Antibody mutations against a DUF971 domain-containing protein

The target is a DUF971 domain-containing protein from Chloroflexota: MNNLTPAQKTPQNIEVDIRQREVRITWQDGVQHTFTFDDLRRICPCAVCNELRRSDDPLRILTPDQQVVNADLLPARPVEMVGNYGLQFFWQDGHNSGIYAFDYLRQMGDGQETG

The starting binder is an antibody Fv, its heavy chain (HC) and light chain (LC) each numbered sequentially: VH: QVQLQESGPGLVKPSQTLSLTCSFSGFSLDILYVAVGWIRQPSGKGLEWLAHIEYDDEKNYNPSLKSRLTISKDTSKNQVSLKITSVTAADTAVYFCARINTILRVIQSWGQGTLVTVSS VL: DIQMTQSTSSLSASVGDRVTITCRASQSIIFNLNWYQQKPGKAVKLLIYWASNLESGVPSRFSGSGSGTDYTLTISSLQQEDFATYFCQQGYTSVGTFGQGTKLEIK

In silico complex, binder last:
Amino acid sequence: MNNLTPAQKTPQNIEVDIRQREVRITWQDGVQHTFTFDDLRRICPCAVCNELRRSDDPLRILTPDQQVVNADLLPARPVEMVGNYGLQFFWQDGHNSGIYAFDYLRQMGDGQETG
Amino acid sequence: QVQLQESGPGLVKPSQTLSLTCSFSGFSLDILYVAVGWIRQPSGKGLEWLAHIEYDDEKNYNPSLKSRLTISKDTSKNQVSLKITSVTAADTAVYFCARINTILRVIQSWGQGTLVTVSS
Amino acid sequence: DIQMTQSTSSLSASVGDRVTITCRASQSIIFNLNWYQQKPGKAVKLLIYWASNLESGVPSRFSGSGSGTDYTLTISSLQQEDFATYFCQQGYTSVGTFGQGTKLEIK
């Protein structure tokens, strides 16, 4: 629930590295965060992904084949800006419904550093 | 540290092909949405975006000049080249190489520029 | 094709003045507006991206504003080193276009 300053949630640079399978964001305050493709897929903020993370249903069993592992982005135009406030990722399995706001990405990146 | 250096002929005769090379360091064209492009400025005039080329070899040309422009890259040498065919005096300008972030849609770094004069 | 117009080609001002440079797009560019500074003998420098975001290392006396078709660059207290030519550029299309530039000269 922390209020981020504009400099903490405004990207200065964004790099998408297909070979290392990561997205690197440098924020205006100088902080840098690296998100693996797998990290980004796990933290997808769309309603379906959020519901799956919150599910307590004891009868819901995901086999290893149903879990997203080694998530890959589309090779052409895998990321687009949404307005000037977030990113949309386009995954090879067709998932693309999550809008990752920059304040969300900053919070997730800061959380990686604290563990 | 990002650096871009233009190399060109200095003087080109009318009707010939102008060839420019940008050698760069401090980044790679293996990163998606990182592009290298060319902007020119005739003496005392404004800036004109000519072309840019991306990691996946996607090429974007100024529509008004497209028939005369060819952009290419050599990723192993960290070089991007531009050719302009059938030059006239109107092609006399300072030519800049630039690093572009195509997600942010901004030119982030510019070279110092190289002057090309088209004269008989 | 999106045309960018800087209605003023040259401005004269004194150190300490507040200066505003305007830029107009022929259609809405939805905050995809960047400002650059050009000085003789120096590399062109990005000042502001997405209409209002200050690039790292740019003094806070520079600010940008605007939306839709109308954008401004403001220098709140002009310094000697700010005398230069300023270009706006739309980033809405893949091949961007520039305004013709506004040269800021010492009075």

All the structures and binding effects here are computed predictions, not measurements.

HC Ile103, in CDR-H3, nestles against the target's Ile14, Val79 and Met81. So if I introduce Ile103Phe, does predicted binding go down? Yes, it drops sharply. The mutant cannot be placed reliably on the target, perhaps because this hydrophobic patch has no room for a rigid ring.

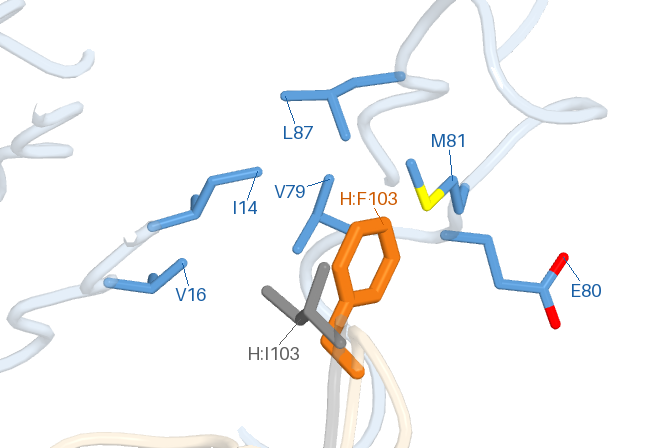
HC Ile103Phe, with the old side chain in gray, the new one in orange, and target residues including Ile14, Val79 and Met81 in blue. The close-ups each come from a single predicted structure, whose polar contacts are dashed; the text goes by what most predictions agree on, which may be fewer bonds.

Next door, HC Leu104 lies against the target's Pro11, Asn13 and Ile14. With Leu104Ile, is modelled binding tightened or loosened? Seemingly neither, so leucine stays. Isoleucine touches the target's Ile14 and Met81, which suggests a fair trade between greasy side chains of equal size.

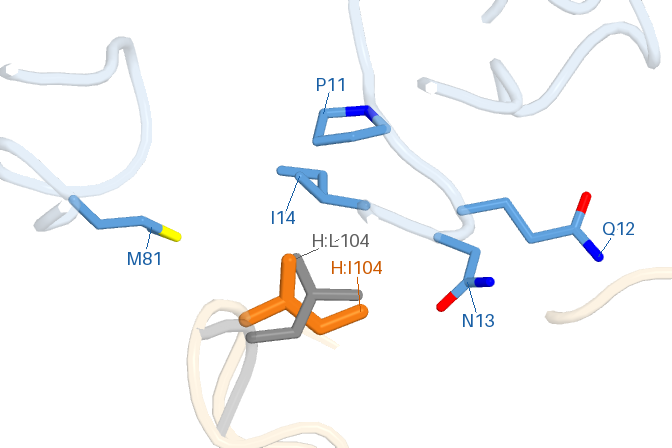
HC Leu104Ile among target residues Pro11, Asn13, Ile14 and Met81.

LC Glu55, in CDR-L2, only grazes the target's Gln12. If Glu55Gln went into the binder, would the complex be more or less stable? More stable, by prediction, and this mutant becomes the baseline, the design that new mutations are made in and judged against. Glutamine makes equally faint contact, while elsewhere LC Phe31 settles against the target's Asn84. Shedding a negative charge may help, but the local contacts don't explain the gain.

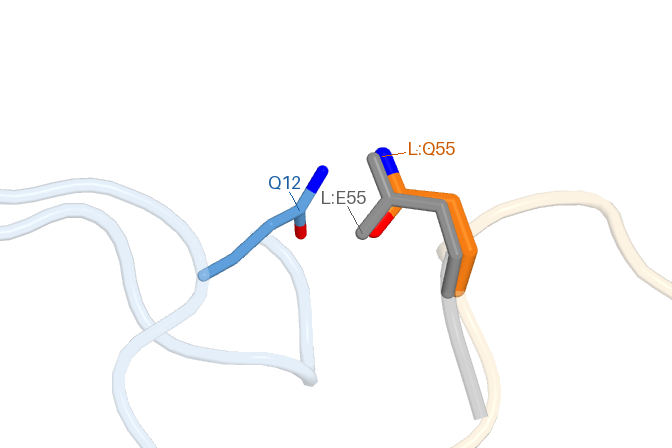
LC Glu55Gln beside the target's Gln12.

LC Trp50, also in CDR-L2, spans the target's Pro11, Met81, Asn84 and Phe102. True or false: compared with the baseline, Trp50Leu changes predicted binding very little? False; it deteriorates. Leucine just brushes the target's Met81 and is probably too small to cover the same surface.

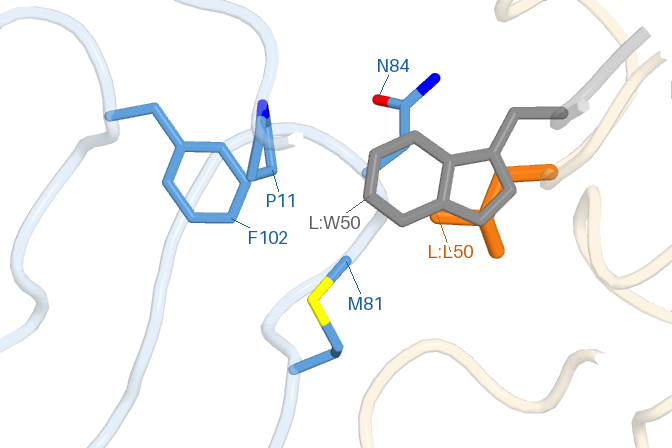
LC Trp50Leu with target residues Pro11, Met81, Asn84 and Phe102.

LC Trp50Tyr offers that same patch a different aromatic side chain. Does it hurt computed binding? Yes, badly, and no dependable bound arrangement emerges. Being aromatic is apparently not enough: the site seems to need the breadth and shape of tryptophan's fused rings.

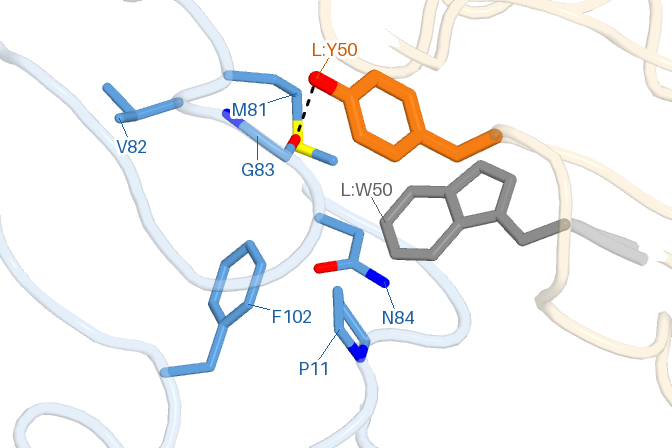
LC Trp50Tyr near the target's Pro11, Met81, Asn84 and Phe102.

In the baseline, HC Glu54 of CDR-H2 forms a salt bridge with the target's Arg77. If I introduce Glu54Asp, does predicted binding go down? Yes, it falls steeply, and the binder's position becomes uncertain. Aspartate keeps the charge but is one carbon shorter, so it may fail to reach the arginine.

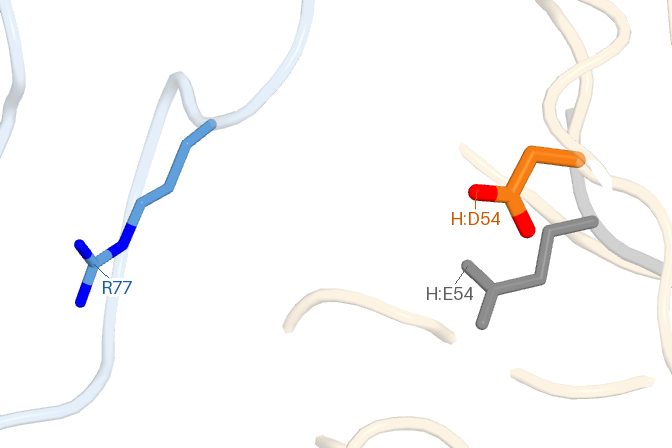
HC Glu54Asp and the target's Arg77.

HC Tyr33, in CDR-H1, rests on the target's Val16, Arg77, Pro78 and Val79, and hydrogen-bonds to the Val79 backbone. With Tyr33Glu, is binding tightened or loosened? Loosened, by the look of the prediction. Glutamate lies against the target's Ile14 and Glu15 and hydrogen-bonds to its Val16 backbone. HC Tyr55 picks up the target's Ile18, but HC Ile31 lets go of its Glu15 and Asp17. The likely trouble is repulsion between the new negative charge and Glu15.

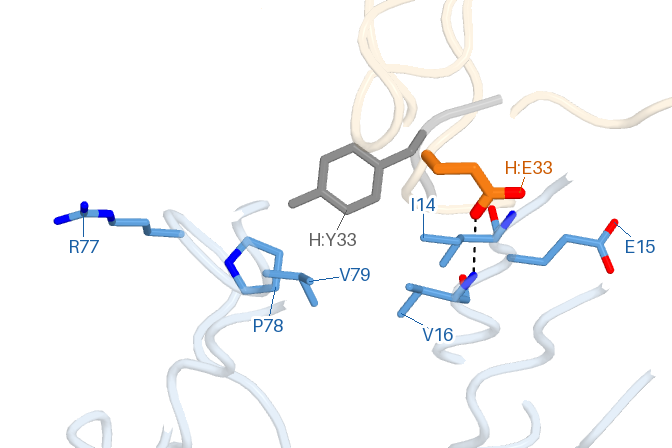
HC Tyr33Glu with target residues Ile14 to Val16 and Arg77 to Val79.

Back at HC Leu104, the leucine covers the target's Pro11, Asn13 and Ile14. If Leu104Glu went in, would the modelled complex be more or less stable? Far less stable, with no trustworthy structure to inspect. Since isoleucine is tolerated here, the cost probably comes from burying a charge against a largely nonpolar surface.

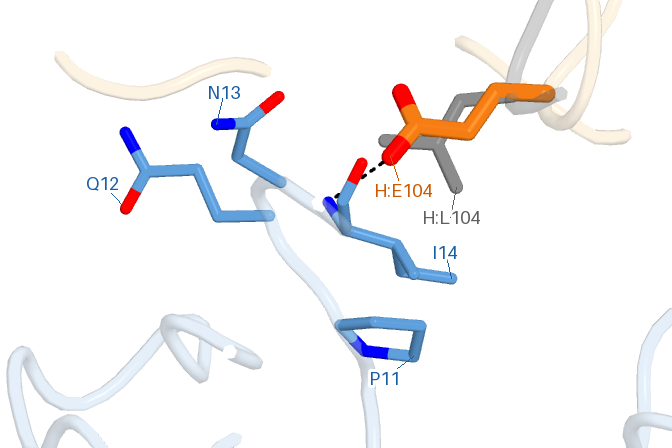
HC Leu104Glu alongside target residues Pro11 to Ile14.

HC Asn101, in CDR-H3, hydrogen-bonds to the target's Asn13 and to the backbone of its Ile14. True or false: Asn101Ile changes predicted binding very little? False; it deteriorates greatly. Isoleucine hardly meets either residue, HC Leu104 and HC Gln108 lose their hold on Asn13, and HC Tyr33 parts from the target's Arg77. The asparagine's amide seems to align its neighbours through bonds that a hydrocarbon side chain cannot make.

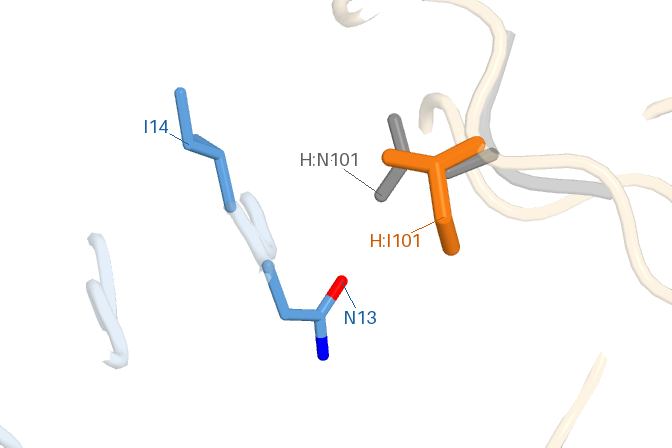
HC Asn101Ile with the target's Asn13 and Ile14.

LC Asn53, in CDR-L2, leans on the target's Thr10. Does Asn53Ser hurt binding? No, computed binding is essentially unchanged, and the baseline keeps asparagine. The smaller serine only skims the target's Thr10 and Gln28, so the original contact probably contributes little.

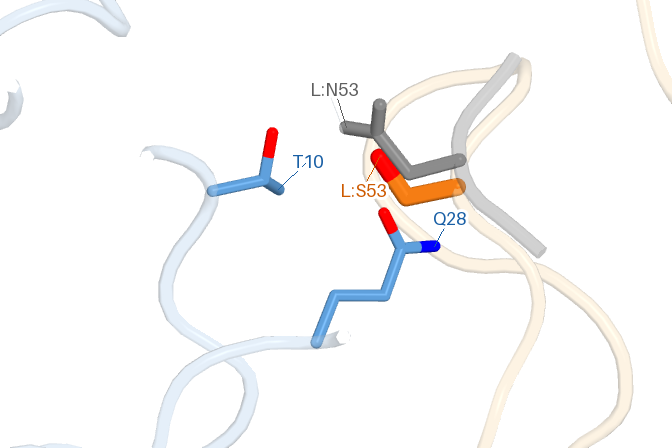
LC Asn53Ser near target residues Thr10 and Gln28.

HC Tyr33 still contacts the target's Val16 and Arg77 to Val79. So if I introduce Tyr33Gly, does predicted binding go down? No, it goes up, and this mutant is the new baseline. Glycine has only a glancing contact with the target's Ile14, but HC Val34 now meets the target's Glu15, and LC Tyr49 regains a hydrogen bond to its Gln28. Glycine may let the loop settle more comfortably, without the charge that glutamate brings.

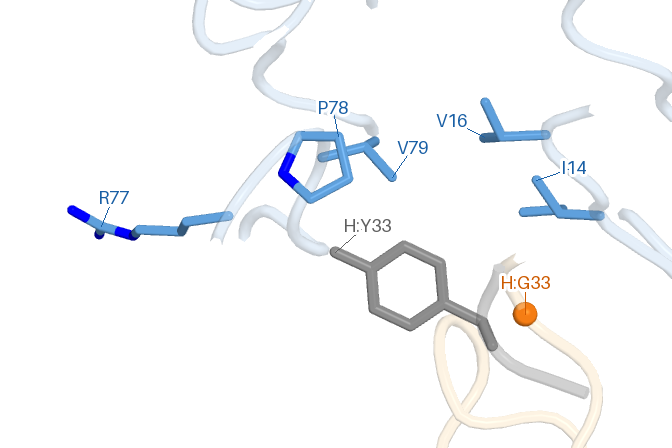
HC Tyr33Gly with the target's Ile14, Val16 and Arg77 to Val79.

LC Phe31, in CDR-L1, sits against the target's Asn84. With Phe31Asn, is modelled binding tightened or loosened? Seemingly neither, and phenylalanine stays. Asparagine makes no lasting contact with the target, which suggests that the ring's contact is dispensable.

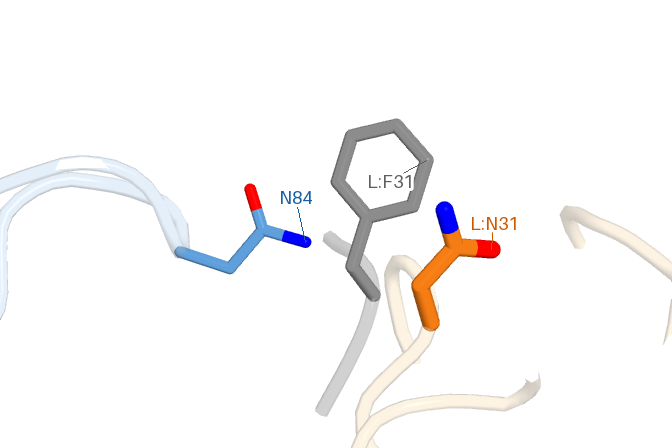
LC Phe31Asn beside the target's Asn84.

Its neighbour LC Ile30 has no consistent contact with the target. If Ile30Gly went in, would the complex be more or less stable? More stable, according to the prediction, so the mutation joins the baseline. Glycine doesn't engage the target either, but LC Phe31 now reaches the target's Gly83 and HC Ile103 recovers its contact with Met81, while HC Leu32 loses the target's Ile18. The benefit looks indirect, possibly from a more flexible CDR-L1.

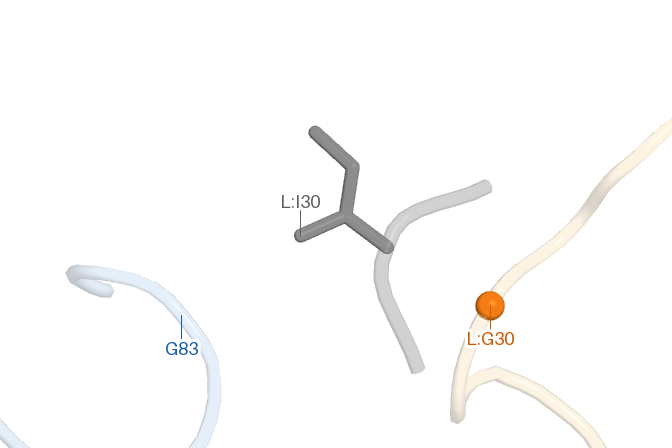
LC Ile30Gly and the target's Gly83.

LC Phe31 now covers both Gly83 and Asn84 of the target. True or false: on this baseline, Phe31Asn changes predicted binding very little? True, and the baseline is kept. Asparagine only brushes Asn84, so even the ring's wider contact appears to add little.

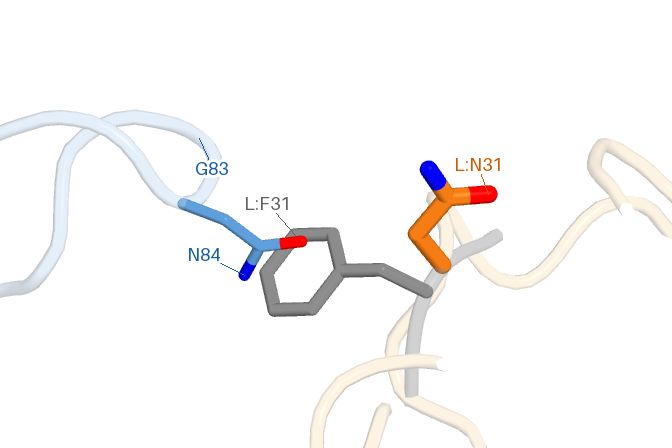
LC Phe31Asn with target residues Gly83 and Asn84.

HC Asn101 retains its hydrogen bonds to the target's Asn13 and Ile14 backbone. Does Asn101Val hurt computed binding? Yes, it does. Valine presses against Asn13 without those bonds, and HC Leu104 and HC Gln108 again lose Asn13. New contacts, from HC Leu104 to the target's Gln12 and from LC Ser56 to its Gln28 backbone, apparently don't compensate. As with isoleucine, the missing amide is the likely cause.

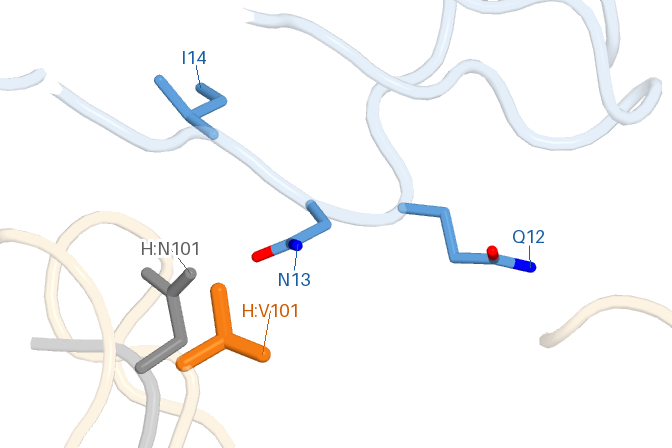
HC Asn101Val near the target's Gln12, Asn13 and Ile14.

The best design carries HC Tyr33Gly, LC Ile30Gly and LC Glu55Gln, and is predicted to bind far better than the start: VH: QVQLQESGPGLVKPSQTLSLTCSFSGFSLDILGVAVGWIRQPSGKGLEWLAHIEYDDEKNYNPSLKSRLTISKDTSKNQVSLKITSVTAADTAVYFCARINTILRVIQSWGQGTLVTVSS VL: DIQMTQSTSSLSASVGDRVTITCRASQSIGFNLNWYQQKPGKAVKLLIYWASNLQSGVPSRFSGSGSGTDYTLTISSLQQEDFATYFCQQGYTSVGTFGQGTKLEIK

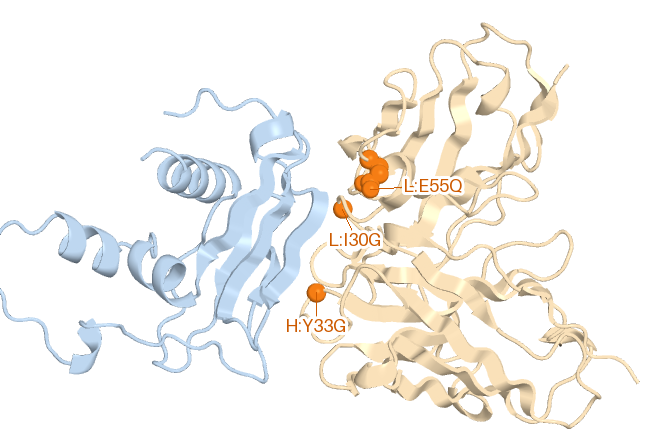
The final complex, with the target in pale blue, the binder in pale orange, and the side chains that differ from the start as orange spheres.

So what does this target want? The predictions favor a binder that follows its strand from Gln12 to Asp17 with hydrogen bonds. HC Asn101 is best left with its amide, since both nonpolar replacements do worse. HC Gln108 and the HC Leu32 backbone also bond to this strand, though neither is tested by mutation.

Around the target's Pro11, Ile14, Val79, Met81 and Phe102, the predictions favor closely fitted hydrophobic side chains: isoleucine at HC 103, leucine or isoleucine at HC 104, and tryptophan at LC 50. They also prefer glycine at HC 33 and LC 30 and neutral glutamine at LC 55, all with little direct contact, while LC 31 and LC 53 tolerate the smaller polar residues tried.

The changes to avoid, on these predictions, are a bulky ring at HC 103, a smaller side chain at LC 50, and a negative charge at HC 104 or at HC 33, near the target's Glu15. Shortening HC Glu54 to aspartate is also disfavored, although its salt bridge is not among the final design's contacts.